The target was a type II toxin-antitoxin system VapC family toxin from a Bacillota bacterium.

Target sequence: MVAVKVIDANIILRFLTNDLPEQANQAASLLQKLEEGMERAWLPDLFLTDIIWVLEGYYQQPRTQIREWITTILSLPGLEFSNKEIALTALDLYVENKIDWSDAFTASQMLAGGIKEIISFDQHFDRVKGVTRIEP

Starting minibinder sequence: NEERRRRDREEWERIKERVEEIARKAVEEALDKDPRASFFAVMEAARDEIVAQIGVSNPNLMIQVFLVILHIFEEVRRRR

Co-folded model of the target and the binder:
Amino acid sequence: MVAVKVIDANIILRFLTNDLPEQANQAASLLQKLEEGMERAWLPDLFLTDIIWVLEGYYQQPRTQIREWITTILSLPGLEFSNKEIALTALDLYVENKIDWSDAFTASQMLAGGIKEIISFDQHFDRVKGVTRIEP
Amino acid sequence: NEERRRRDREEWERIKERVEEIARKAVEEALDKDPRASFFAVMEAARDEIVAQIGVSNPNLMIQVFLVILHIFEEVRRRR
Repeated sequence: MVAVKVIDANIILRFLTNDLPEQANQAASLLQKLEEGMERAWLPDLFLTDIIWVLEGYYQQPRTQIREWITTILSLPGLEFSNKEIALTALDLYVENKIDWSDAFTASQMLAGGIKEIISFDQHFDRVKGVTRIEP
Repeated sequence: NEERRRRDREEWERIKERVEEIARKAVEEALDKDPRASFFAVMEAARDEIVAQIGVSNPNLMIQVFLVILHIFEEVRRRR
């Protein structure tokens, strides 16, 4: 673990939307450094959630396009994230099984950790192979 | 609202072929000059050319523009 800076959700969003060109250019410069390995930054789980929520809700982007962008961002060598494999699996659940992001991420964590049961009233978890939903 | 979504779809349909053509030329030129060019540097150059020639500023359309650039970059890089 060597990241010494946090990258905020608005850096990614400013780049993708280009709605403030000067800030979009600054964001692009940082992303280029992350791509080249010249900079390291940590993207917290909650900020990734914020990015996805804004892209889907505010910008009305299809989940398949959101998956493409998040996969591209997570592939940057200088970008640190808690567990990129868990996030990639969660993106597939989010897109293919139509499970909201927080539940998809949780289900992916369960699968990776061998945790098979979830106490939940949300029937959407029934869509995840390897996860068994039980009610209290 | 529904009217804005319709206008966005109509604008995208009007420009999407030009966006693809401009993006492909920009990506190919950048990779011809520097086969190791950074993805984000190539994307920025293609974006600037598209904005200069077409004048797109709508954030929702810009996200679609960037997706077109991404797909073209991956295609061109793969062939090389």

Every structure and effect reported here came from a computer model's prediction of the interface, not from measurement.

The first mutant carried A41E, in helix 2 of the binder, where the alanine only grazed target Q32. Predicted affinity was far lower, and the starting design remained the current lead. The mutant could not be placed on the target with confidence, so its contacts were unknown. A longer, negatively charged side chain may have been hard to accommodate near the target's acidic E35 and E36.

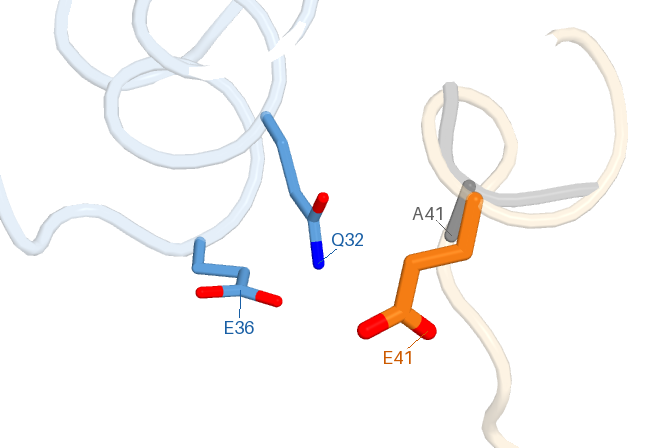
A41E laid onto the starting design's pose near target Q32 and E36, with the old side chain in gray, the new one in orange and target residues in blue. In every panel, a dashed line is a polar contact in that particular model; the discussion ignores those that don't recur across predictions.

E74K reversed the charge of a helix 3 residue that had no steady contact with the target. The mutant ranked about the same and was not kept. The lysine only brushed target E68 and T72, while binder L70 gained contact with target E68 and binder F66 lost contact with target F15. Placing a positive charge near an acidic residue was apparently not enough in this setting.

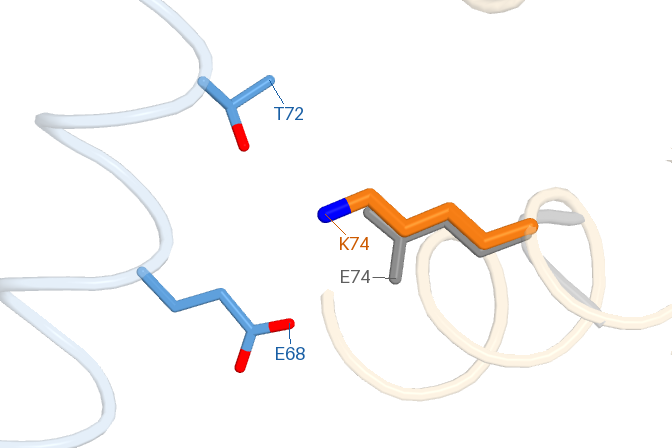
E74K beside target E68 and T72.

A41Q put a neutral amide in place of the alanine that skimmed target Q32. This mutant ranked worse and was set aside. The glutamine rested against target Q32, and binder E44 reached target A28. However, binder F40 lost its backbone hydrogen bond to target E35, and binder M43 and F66 lost contact with target W69 and F15, respectively. Since glutamate had also fared poorly here, side-chain size was probably part of the problem.

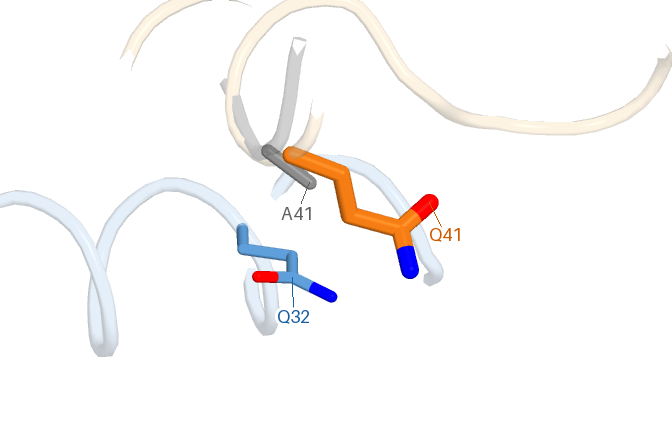
A41Q beside target Q32.

In helix 3, L70N replaced a leucine that made only glancing contact with target T72. The mutation was expected to reduce affinity, so the current lead stood. The asparagine lightly touched target E68 and T72, and binder M62 gained contact with target T17. These contacts did not explain the drop, although asparagine generally supports a helix less well than leucine.

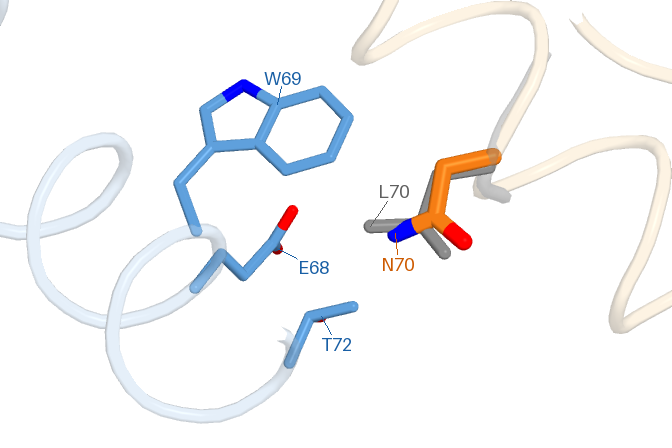
L70N with target E68, W69 and T72.

F66A removed an aromatic ring from helix 3 that lay against target F15, L16 and W69. Predicted affinity was far higher, and this mutant became the current lead. The alanine touched only target W69, but binder R47 gained a hydrogen bond to the backbone of target F15, and binder E44 gained one to target N25. Binder F39 and F40 lost their backbone hydrogen bonds to target E35, and binder M43 lost contact with target W69. Despite its contacts, the ring may have been too bulky to let the binder settle well.

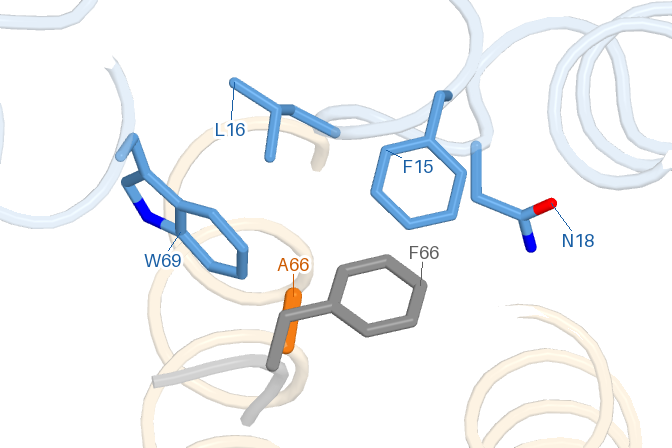
F66A with target F15, L16, N18 and W69.

I63V shortened a helix 3 isoleucine nestled among target L16, T17, Y59 and Q61. The mutant ranked worse than the current lead and was dropped. Valine kept the other contacts but no longer reached target Y59, while the backbone of binder N60 gained a hydrogen bond to target Q61. With one carbon fewer, the side chain probably filled this partly hydrophobic site less completely.

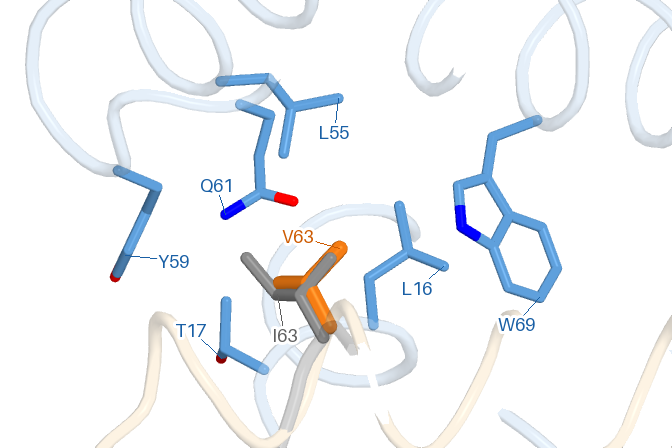
I63V among target L16, T17, L55, Y59, Q61 and W69.

The next mutant combined E44K and D48N in helix 2 with E74K in helix 3. Binder E44 had hydrogen-bonded to target N25, binder D48 had grazed that same residue, and binder E74 had no steady partner. Together the mutations were expected to enhance affinity, and all three entered the current lead.

K44 lay along target N25 and A28 and hydrogen-bonded to target S29, N48 still only grazed target N25, and K74 formed a salt bridge with target E68. Binder R47 lost its hydrogen bond to target N25. Lysine's long reach plausibly helped, but no single mutation could be credited, and E74K alone had made no clear difference in the starting design.

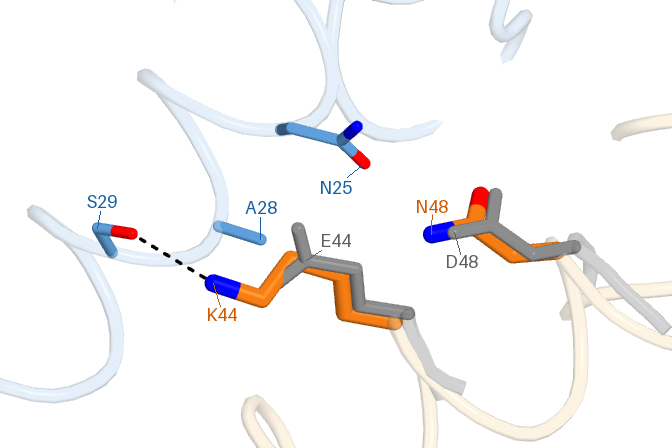
E44K and D48N with target N25, A28 and S29.

K16E reversed a charge in binder helix 1, at a position with no consistent target contact. Predicted affinity was essentially unchanged, and the current lead was retained. The glutamate also found no partner, which probably accounted for the flat result. Elsewhere, binder Q64 lost a hydrogen bond to target Q65 and binder L67 lost contact with target E68, at no evident cost.

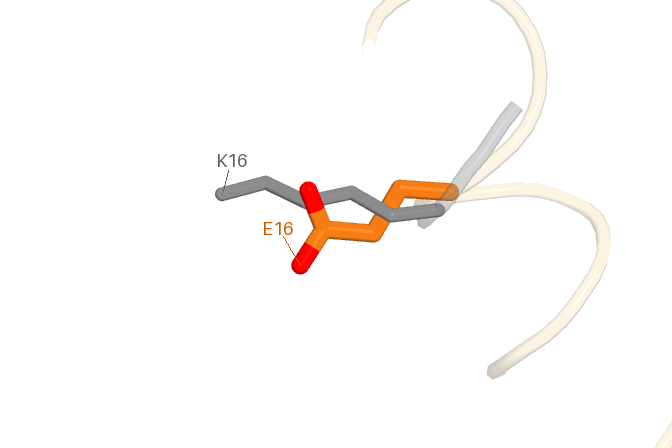
K16E, with no target residue close enough to be drawn.

L67N placed a small polar side chain in helix 3, where leucine had leaned on target Q65, E68 and W69. The mutant ranked better and became the current lead. The asparagine hydrogen-bonded to target Q61 and W69 and stayed against target Q65, which also gained a hydrogen bond from binder H71. Binder P59 shifted from target T17 and Y59 to D19, and binder R5 lost a hydrogen bond to target Q60. The amide likely suited this site because it found polar partners, which the same substitution at binder position 70 had not.

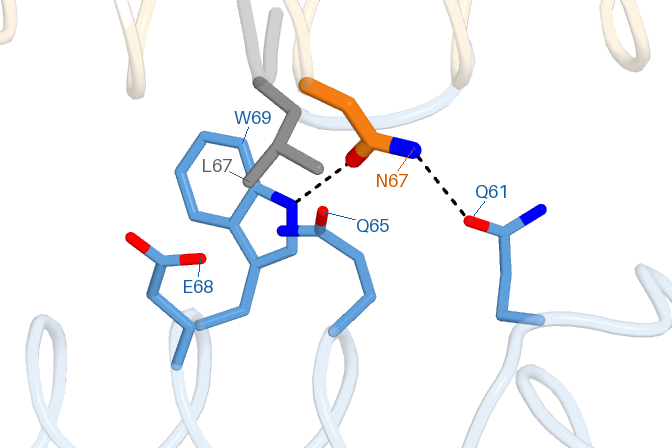
L67N with target Q61, Q65, E68 and W69.

K74Y exchanged the helix 3 lysine, which was salt-bridged to target E68, for an aromatic residue. Predicted affinity held about level, and the lysine stayed. The tyrosine only skimmed target T72, and binder L70 lost its contact with target E68. Because the salt bridge disappeared with so little effect, it was probably a minor contributor, as solvent-exposed charge pairs often are.

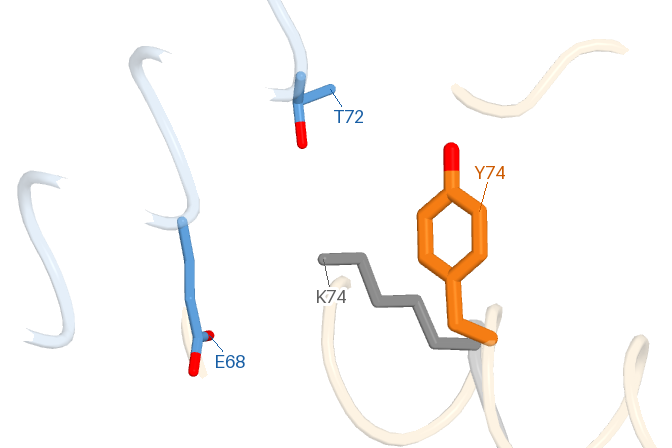
K74Y beside target E68 and T72.

F39W enlarged a helix 2 residue that sat against target W69 and made a backbone hydrogen bond to target E35. This mutant ranked far worse and was discarded. The tryptophan contacted target F15 as well as W69, but the hydrogen bond was gone. The larger ring may have pushed this end of the helix out of position, since losing that bond had not prevented the gain with F66A.

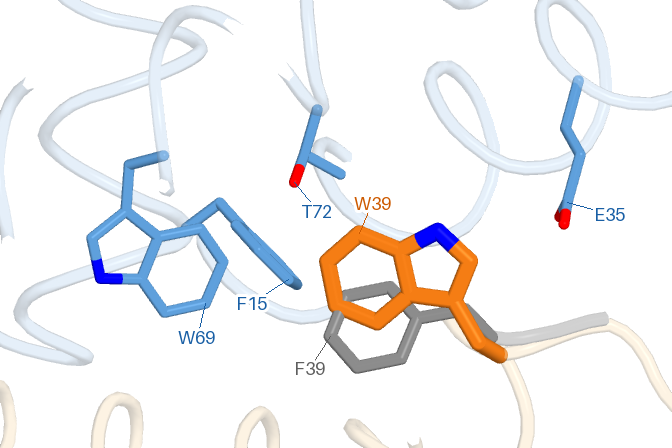
F39W with target F15, E35, W69 and T72.

R5Q, M43K and I63V were made together, one in each binder helix. R5 had contacted target Q60, M43 had rested on target F15, and I63 had touched target L16 and Q61. The combination was expected to reduce affinity greatly and was not carried forward.

Q5 kept its contact, K43 stayed on target F15 and hydrogen-bonded to its backbone, and V63 touched target T17, Y59 and Q61. Binder F39 lost its hydrogen bond to target E35, and binder K44 let go of target A28 and S29. Putting a charge against hydrophobic target F15 may have been costly, but I63V had already ranked worse alone, so the blame could not be apportioned.

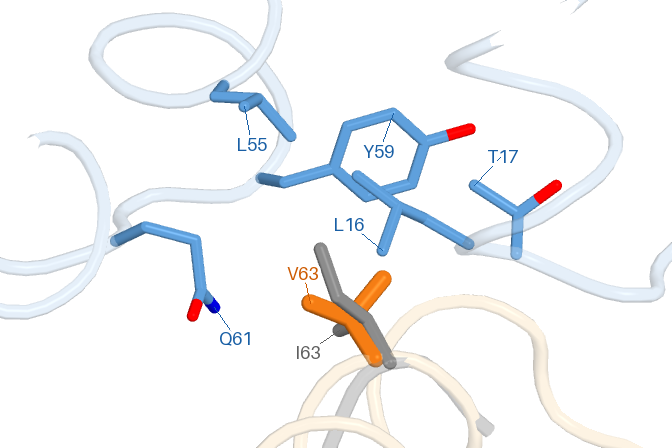
I63V in the triple mutant, with target L16, T17, L55, Y59 and Q61.

Another mutant joined R5L in helix 1 with F39H and K44G in helix 2. R5 had touched target Q60, F39 had engaged target E35 and W69, and K44 had spanned target N25, A28 and S29. Predicted affinity was lower, leaving the current lead in place.

L5 scarcely reached target Q60, H39 left target W69 and added a side-chain hydrogen bond to target E35, and G44 made no steady contact. Binder F40 and A41 gained some contacts, but F40's side chain left target E35 and binder R47 lost its hydrogen bond to target N18. Lost packing and a flexible glycine within a helix were plausible causes, though the mutations were not tested separately.

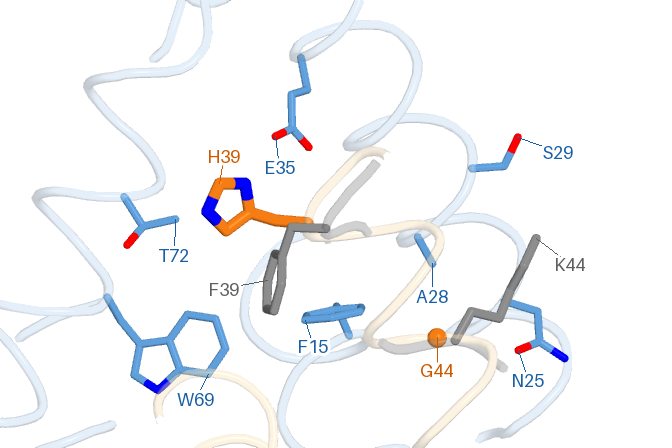
F39H and K44G with target F15, N25, A28, S29, E35, W69 and T72.

A41G removed the helix 2 methyl group that brushed target Q32. The mutant ranked level with the current lead and was not adopted. Glycine stayed in faint contact with target Q32. Binder F40 gained a backbone hydrogen bond to target E35 and a contact with target T72, and binder R47 bonded to the backbone of target A24. Taken with the glutamate and glutamine results, this suggested that position 41 mainly needed to stay small.

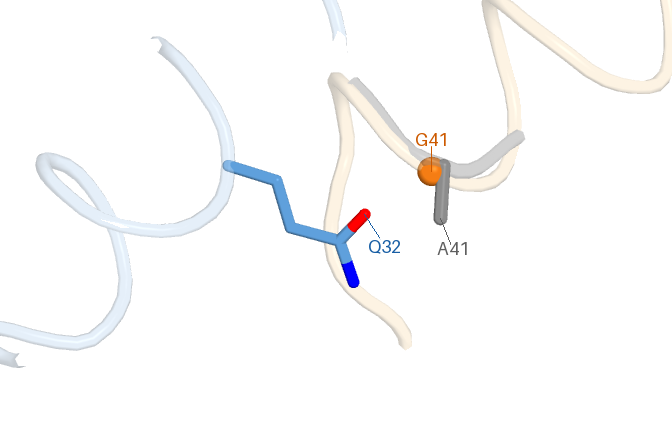
A41G beside target Q32.

A66S added a hydroxyl to the helix 3 alanine lying against target W69. There was no clear change in predicted affinity, and alanine was kept. The serine preserved that contact and hydrogen-bonded to the backbone of target L16, while binder I63 lost contact with target L16. The gain and loss may have offset each other, and small size seemed to matter more here than polarity.

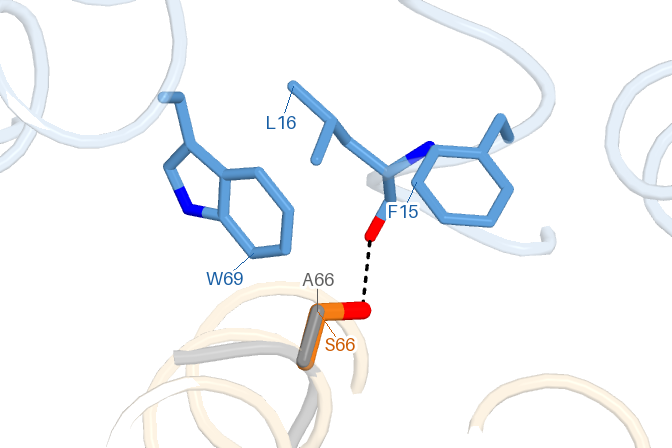
A66S with target F15, L16 and W69.

R5H in helix 1 was combined with M62H and I63D in helix 3. R5 had lain against target Q60, M62 against target N18, and I63 against target L16 and Q61. Predicted affinity was much lower, and the mutant was rejected. H5 only grazed target Q60, H62 and D63 hydrogen-bonded to target N18 and Q61, respectively, and binder F39 gained contact with target F15. Position 63 no longer touched target L16. A short, charged aspartate in that partly hydrophobic site was a likely liability, although its effect was not isolated.

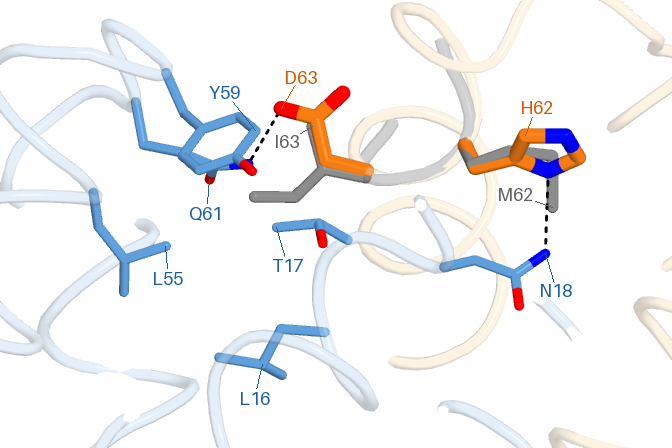
I63D and M62H with target L16, T17, N18, L55, Y59 and Q61.

The best design overall carried E44K, D48N, F66A, L67N and E74K. It ranked far better than the starting design, and its interface was predicted with confidence.

Final sequence: NEERRRRDREEWERIKERVEEIARKAVEEALDKDPRASFFAVMKAARNEIVAQIGVSNPNLMIQVANVILHIFKEVRRRR

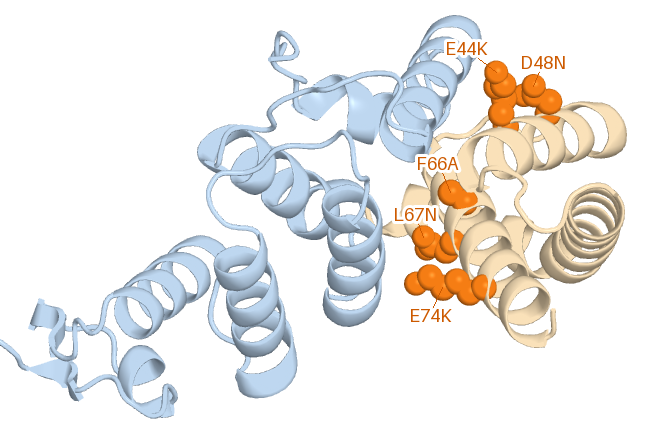
The whole final complex, with the target in pale blue, the binder in pale orange and the side chains that differ from the start as orange spheres.

The predictions favored a binder that met this target mainly through helices 2 and 3. On helix 2, binder F40, which was never mutated, covered target F15, L31, Q32, E35 and L76, while binder F39 and M43 met target W69 and F15, respectively. Polar contacts bordered this hydrophobic patch, from binder S38 to target E35, binder K44 to target S29, and binder R47 to target N18 and the F15 backbone. Binder position 41 did best with alanine or glycine.

On helix 3, the predictions favored isoleucine at 63, a small residue at 66, leucine over asparagine at 70, and an asparagine at 67 that could hydrogen-bond to target Q61 and W69. Binder H71 added hydrogen bonds to target Q65 and E68, whereas the salt bridge from binder K74 appeared dispensable. The predictions argued against tryptophan at binder position 39, longer side chains at 41, phenylalanine at 66 and valine at 63. Charges at 43 or 63, histidine at 39 and glycine at 44 also looked unfavorable, though these were seen only alongside other mutations.